User: A leucine on a helix of Protein takeout, from Hemiptera, meets side chains from all three CDR loops of my nanobody.

The target sequence is: MLPVRSSILFLCCAVISQVASAPNSPPAKLPKTFKRCKKLDPNLPDCLRTAVQGVIPEFVKGVPSLGVLPLDPLELKTLVIEQGDGPVSIKLDFKDLFIHGIASAVITSVTSNLKNYTINLTAELKKPIILDGMYNVHGKVLILPITGTGKCKLVLEGFRAKIGIKGKAITKNGIKYMEVQTFKFGLSTTKLRVKLENLFNGDKALGDNMNVFLNENWEDILKELQPGFEDSLSQAFLEISNRVFTKVPFDQIFLD

The starting nanobody is: QVQLQESGGGLVQPGGSLRLSCAASGRLSDEYTMSWFRQAPGKEREFVAVASRDNSRNFYADSVQGRFTVSRDDAKNTVYLQMNSLKPEDTAVYYCAIWQPDESKKARIYWGQGTQVTVSA

Predicted complex (target, then binder):
Amino acid sequence: MLPVRSSILFLCCAVISQVASAPNSPPAKLPKTFKRCKKLDPNLPDCLRTAVQGVIPEFVKGVPSLGVLPLDPLELKTLVIEQGDGPVSIKLDFKDLFIHGIASAVITSVTSNLKNYTINLTAELKKPIILDGMYNVHGKVLILPITGTGKCKLVLEGFRAKIGIKGKAITKNGIKYMEVQTFKFGLSTTKLRVKLENLFNGDKALGDNMNVFLNENWEDILKELQPGFEDSLSQAFLEISNRVFTKVPFDQIFLD
Amino acid sequence: QVQLQESGGGLVQPGGSLRLSCAASGRLSDEYTMSWFRQAPGKEREFVAVASRDNSRNFYADSVQGRFTVSRDDAKNTVYLQMNSLKPEDTAVYYCAIWQPDESKKARIYWGQGTQVTVSA
């Protein structure tokens, strides 16, 4: 998508390729502590909700056997949001971004159509989502210029997530896996707080005023940036989800 | 409560120069910024330049970088905009603006009435 993001992904892929270098590697196994659900369970939605809820503490710490890094904090090496037209017209690059708070997730529903490899999930967070890392921004928010490079912290209160996964079957050595084709991430929040350090090369008056402005107008600004933010997260989560789905047999995740 | 008066606009040929000034008076906070915006016919108001209090950290829109110079005389509460190498696309009403906290600590922009700059052959 973006040149900087592609370059970093290439380096990460080189490391990941070493882990997945053998075409005939044995299928990965889910840890025995993970609840598994039968595809034909009349209470499948409740089983899946409970299963997903139960794996969160394990995924928070990471699952090395699956090559899954920790989910809390979740590290995103890069995240780029670019919006060209409209009242918010910016390029916003995050680097070394950490997402804190996923451990507090309460899964409120899981529905599925496993014949079509479709899974839908909703969650609410008991604690704020906190993003911290490095940022670079250039452009305008409403009519005001914004430029800066430095540390950032974003706090999202009352966070809710909607996740839609659609995949297809793939077969490796006679074993069926699900490959995620689309990952749709949606968010809502009741309040966003933002702190960007070193705005305007450290000019105190400009930087302080801009931070106040961003927090006063957070809802309008988020509304404009949200589709780009959700799209970028959807792409990152697509890659992460496939580290599990394409390594663990489908019938091991969803039992007969 | 904040008054801003721009001056120095006019008609100029392409490649020419103009110097705008804006004097501020009224209730000014300890940390206010002075800036220039412009609005061309049929377009949204856009940022041009902003001066720091001591002129150490001035910022410009990409479209004017290298051609315009903003400066601030803090003793007179006055901001200037030196516009060189003017182009027809610089034609606009130029607005002086102050950005400062109000009594509720909200960031507020106070606008002048504007001065017309016209660049045509």

What surrounds that leucine?

Expert: Numbering sequentially along each chain, it is target L206. The site includes helical residues from K204 to E216, the preceding F200 to D203 loop, and a hydrophobic loop carrying I143, L144 and P145. Every structure and binding effect discussed here is computed, not measured. Each design is compared with the best so far, called the reference.

User: Is there any binding benefit from R57K+S104N+I109V?

Expert: None. It is a predicted liability. In the reference, binder R57 lies along target N201 to D203 and hydrogen-bonds to the N201 backbone, binder I109 rests on target L144, and binder S104 has no lasting contact. Both shortened side chains might lose some grip, but the variant cannot be placed reliably, so that is conjecture.

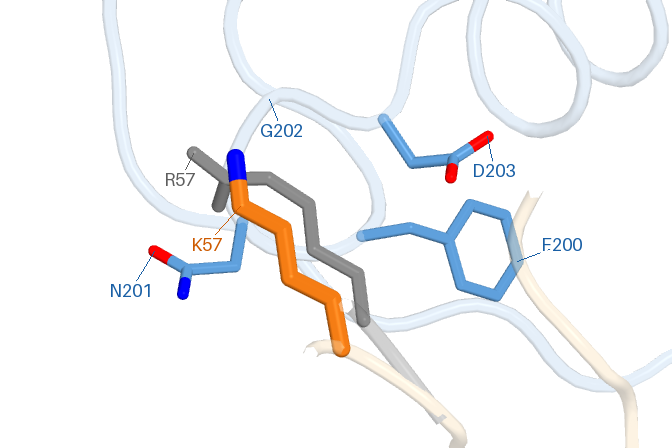
Binder R57K is shown near target F200 to D203, with the old side chain gray, the new one orange and target residues blue. In every panel, a dashed line is a polar contact in that particular model; the text follows the consensus of the predictions, so the two can differ.

User: Does E31N+S52A+W99Y+K106E disrupt the binder's association with the target?

Expert: Yes, predicted association is severely disrupted. In the reference, binder W99 in CDR3 spans target L144, L206, N209, M210 and F213, while binder E31, S52 and K106 lie by target K204, D203 and E216, respectively. Tyrosine may cover that largely hydrophobic patch less well, but the new contacts are uncertain and four mutations arrive together.

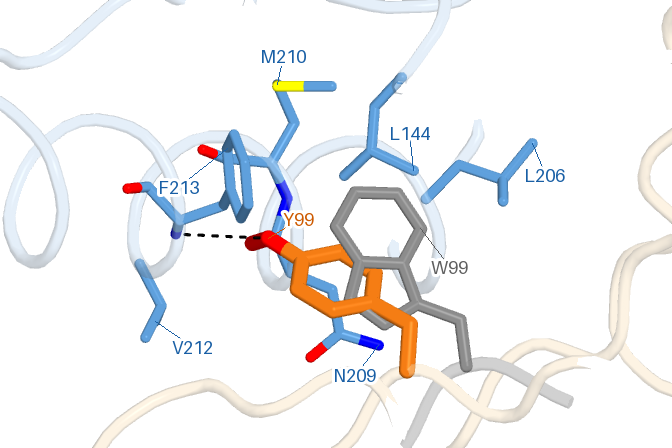
Binder W99Y is shown with target L144, L206, N209, M210 and F213.

User: We are deciding which designs to keep, so should T33L+V50I+K106R+A107P bind worse than the reference?

Expert: Yes, it is expected to bind worse, so the start remains the reference. There, binder T33 and V50 touch target L206, and binder K106 and A107 meet target E216, the latter through a backbone hydrogen bond. Larger side chains could crowd the leucine, and proline could disturb that bond, but no dependable arrangement emerges to check either idea.

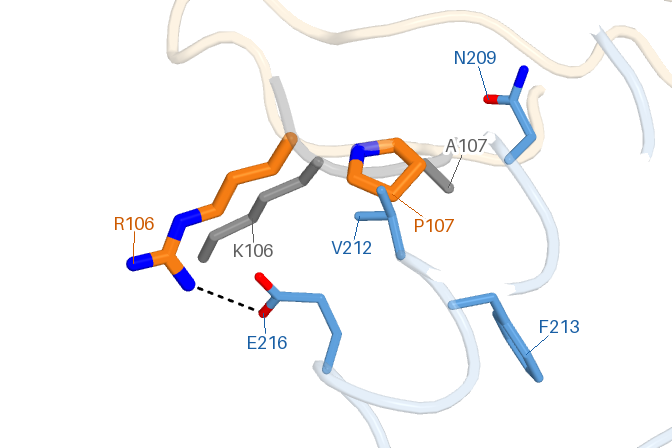
Binder A107P+K106R is shown with target N209, V212, F213 and E216.

User: Does the A107L+I109F variant bind the target more tightly than the reference?

Expert: Yes, it is predicted to bind more tightly and becomes the reference. Binder L107 trades alanine's contact with target V212 for N209 and F213, keeping the backbone bond to E216. Binder F109 retains target L144 and also reaches F213. Target N209 now hydrogen-bonds to binder E31 and T33 instead of W99. Fuller burial of the target's F213 ring plausibly helps, though neither mutation is tested alone.

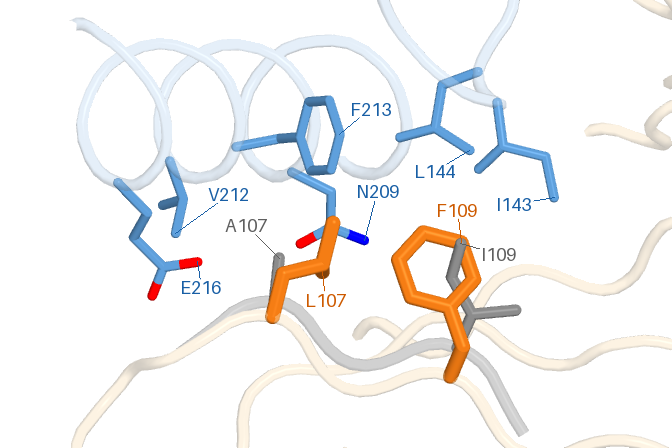
Binder A107L+I109F is shown with target L144, N209, V212, F213 and E216.

User: Does E31P+L107I bring any binding benefit?

Expert: No predicted benefit, no harm, and the reference stays. Binder P31 touches target A205, giving up glutamate's salt bridge to K204 and backbone bond to N209, but also its proximity to negatively charged D208. Binder I107 keeps leucine's contacts and adds target V212. These changes may offset one another, or each may matter little.

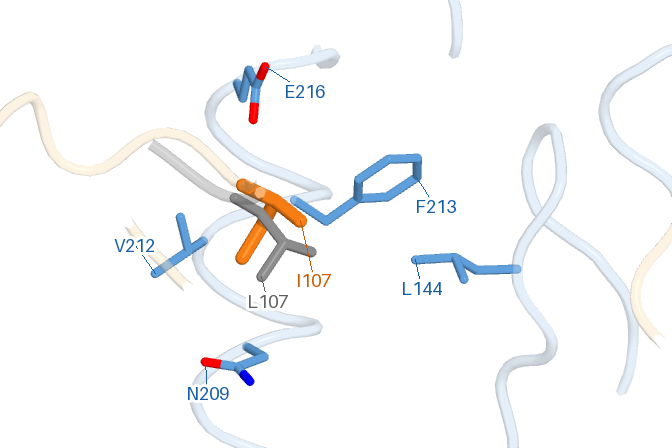
Binder L107I is shown with target N209, V212, F213 and E216.

User: Does K106N+F109M disrupt association?

Expert: Yes, modelled association suffers greatly. The mutations remove binder K106's positive charge beside target E216 and binder F109's ring against target L144 and F213. Asparagine is short and neutral, and methionine is flexible, so either could loosen CDR3. Without a trustworthy model of this complex, the cause stays open.

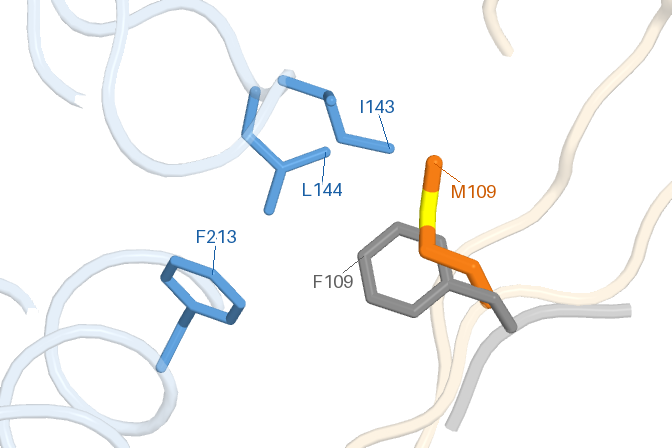
Binder F109M is shown with target I143, L144 and F213.

User: Should we expect T33A+S52G+P101I to bind worse than the reference?

Expert: No, it is predicted to bind better, and all three mutations carry forward. Binder P101 only grazes target N209, whereas I101 lies against D208, N209 and V212 on the helix. Binder A33 loses threonine's hydrogen bond to target N209, and both it and binder G52 just brush target L206. The added helix coverage is a plausible source of the gain, though the smaller residues may also ease the fit.

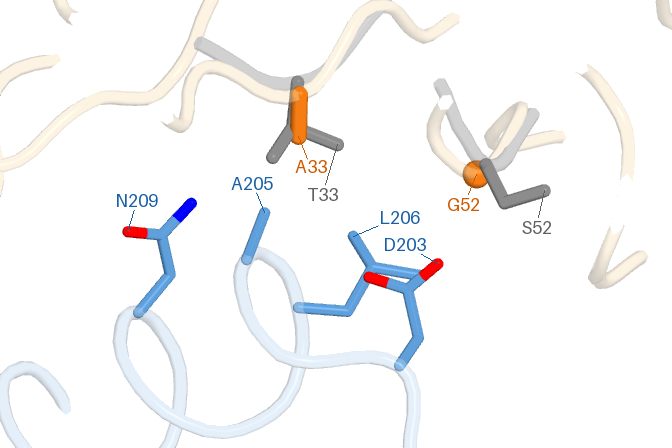
Binder T33A+S52G is shown with target D203, A205, L206 and N209.

User: Does E31Q+G52Q+F59L+K106S give tighter binding?

Expert: No, computed binding is weaker. Binder Q31 lacks the salt bridge to target K204, and binder L59 keeps target F200 but exchanges T147 and L206 for P145. Binder Q52 presses on target D203 and L206, while binder R57 leaves D203. Binder S106 gains a hydrogen bond to target E216. The new contacts apparently fail to make up for the losses, among which the aromatic ring is one suspect.

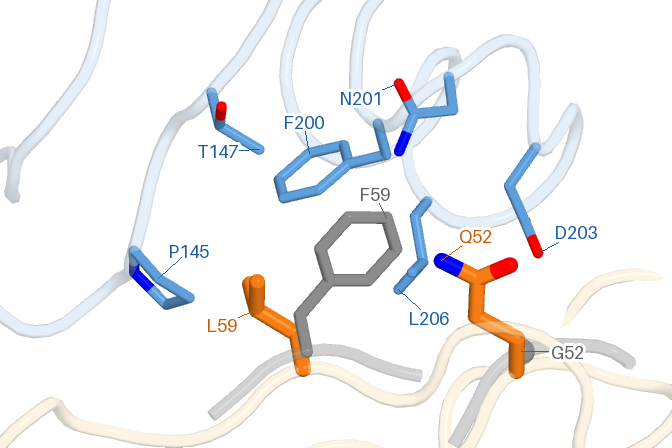
Binder F59L+G52Q is shown with target P145, T147, F200, D203 and L206.

User: Is there any benefit from E31D+R57E?

Expert: Neither benefit nor harm is predicted, so neither mutation is kept. The shorter binder D31 loses target K204 but still touches A205. Binder E57 hydrogen-bonds to target N201 without arginine's broader contact along the loop, and binder S56 gains a hydrogen bond to target D203. Neither the salt bridge nor the arginine seems essential.

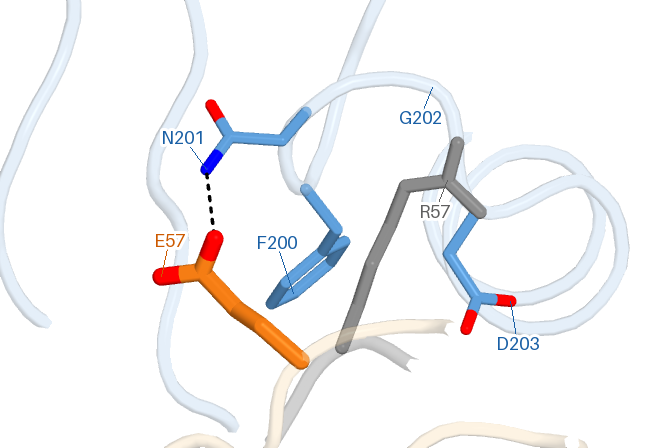
Binder R57E is shown with target F200, N201, G202 and D203.

User: Does E31Y+Y32H+S56F+R57G disrupt association with the target?

Expert: No, predicted association is promoted, making this the reference. Binder position 56, previously without a stable contact, now lays a ring along target N201, G202 and D203 and makes a backbone hydrogen bond with N201. It takes over from position 57, where glycine makes no lasting contact. Binder Y31 lies against target K204 and A205 with a backbone bond to N209, while binder H32 loses a faint touch on target A205. Flat rings may suit these surfaces, and removing the negative charge near target D208 may help, but the contributions cannot be separated.

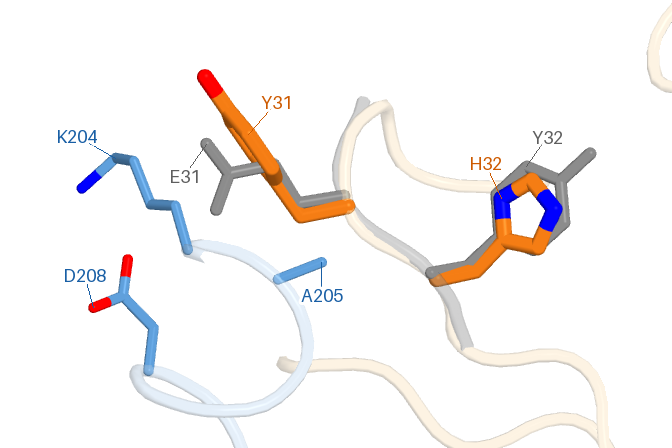
Binder E31Y+Y32H is shown with target K204, A205 and D208.

User: In choosing what to keep, should we expect worse binding from Y31R+F56Y+F59Q?

Expert: Yes, the prediction is worse than the reference. Binder R31 forms a salt bridge with target D208 but sits near positively charged K204, so either charge here meets a repelling neighbour. Binder Y56 keeps only the backbone bond to target N201, and binder Q59 loses target N201 and L206. Reduced contact along the loop may outweigh the new salt bridge.

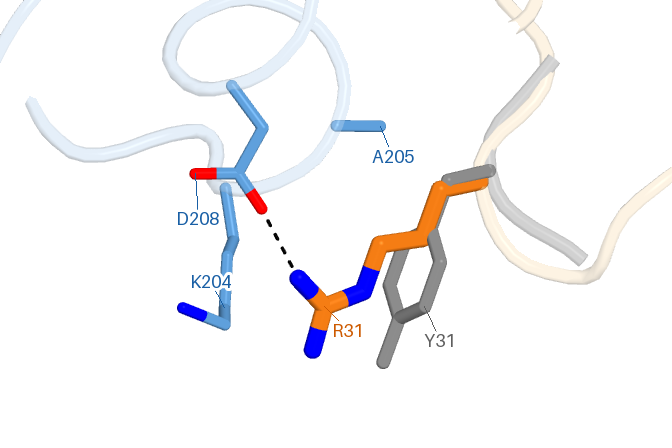
Binder Y31R is shown with target K204, A205 and D208.

User: Does the Y31S+F109I variant bind more tightly?

Expert: No, predicted binding is essentially unchanged, and the reference stands. Binder S31 keeps target A205 but loses K204 and N209, and binder I109 keeps target L144 but loses I143 and F213. The contacts do not explain why this costs so little, and the result cautions against crediting either ring alone for the earlier gains.

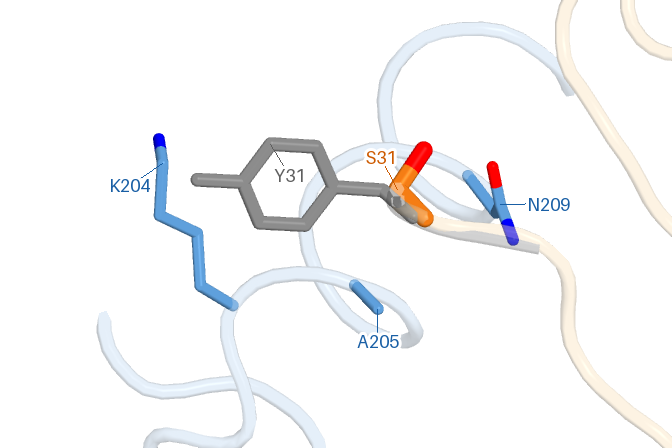
Binder Y31S is shown with target K204, A205 and N209.

User: Is association disrupted by G52Y+F56W?

Expert: Yes, heavily, according to the prediction. In the reference, binder G52 sits close to target D203 and L206, and binder F56 already covers the adjoining loop. Extra bulk at both positions may overcrowd CDR2, although the variant's placement is too uncertain to show that.

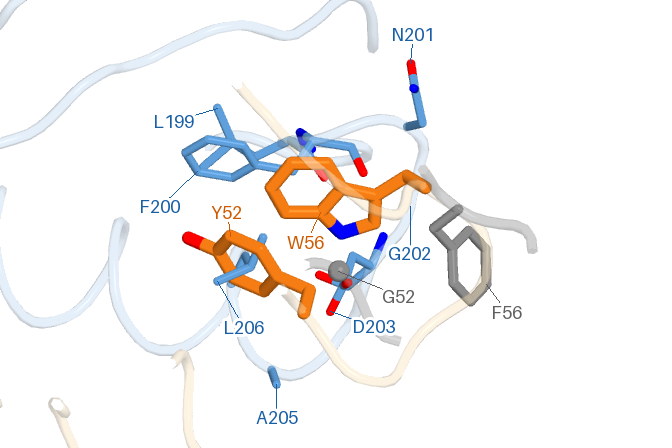
Binder G52Y+F56W is laid onto the reference's pose, beside target F200 to D203, A205 and L206.

User: Should R53Y+F59M+F109W bind worse than the reference?

Expert: Yes, it is expected to bind far worse. In the reference, binder R53 touches target A205 and makes a backbone bond with D203. Binder F59 lies across target T147, F200, N201 and L206, and binder F109 fits among target I143, L144 and F213. Methionine may replace a ring poorly and tryptophan may be too large, but no reliable structure shows the new contacts.

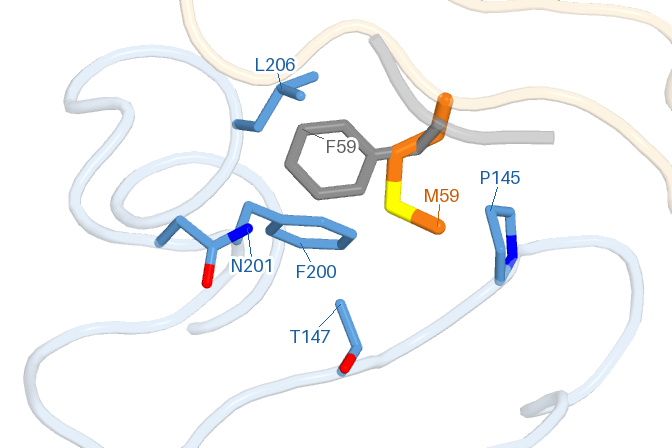
Binder F59M is shown with target P145, T147, F200, N201 and L206.

User: Which design comes out best overall?

Expert: The one carrying E31Y+Y32H+T33A+S52G+S56F+R57G+P101I+A107L+I109F. It is predicted to bind far better than the start, and its interface is modelled with confidence.

Its sequence is: QVQLQESGGGLVQPGGSLRLSCAASGRLSDYHAMSWFRQAPGKEREFVAVAGRDNFGNFYADSVQGRFTVSRDDAKNTVYLQMNSLKPEDTAVYYCAIWQIDESKKLRFYWGQGTQVTVSA

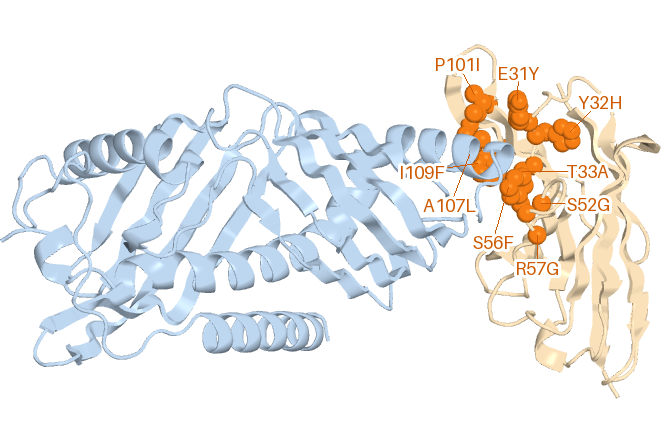
The whole final complex is shown with the target pale blue, the binder pale orange and side chains that differ from the start as orange spheres.

User: What does this target want from a binder?

Expert: The predictions favor broad hydrophobic coverage, though the mutations come in groups, so each preference is an inference. In CDR3, they favor binder W99 over target L144 and L206, with aliphatic side chains on the helix: isoleucine at binder 101 and leucine or isoleucine at 107. Binder 109 accepts phenylalanine or isoleucine, while framework F37, F47 and W111 cover target I143 and P145.

In CDR2, they favor phenylalanines at binder 56 and 59 along the target's F200 to D203 loop. Small residues at binder 33 and 52 appear to suit the space beside target L206. Binder 31 tolerates varied side chains and needs no charge.

The predictions argue against bulk at binder 52, valine, methionine or tryptophan at 109, proline at 107, and replacing binder F56, F59, W99 or K106. Those changes appear only in designs with weaker predicted binding.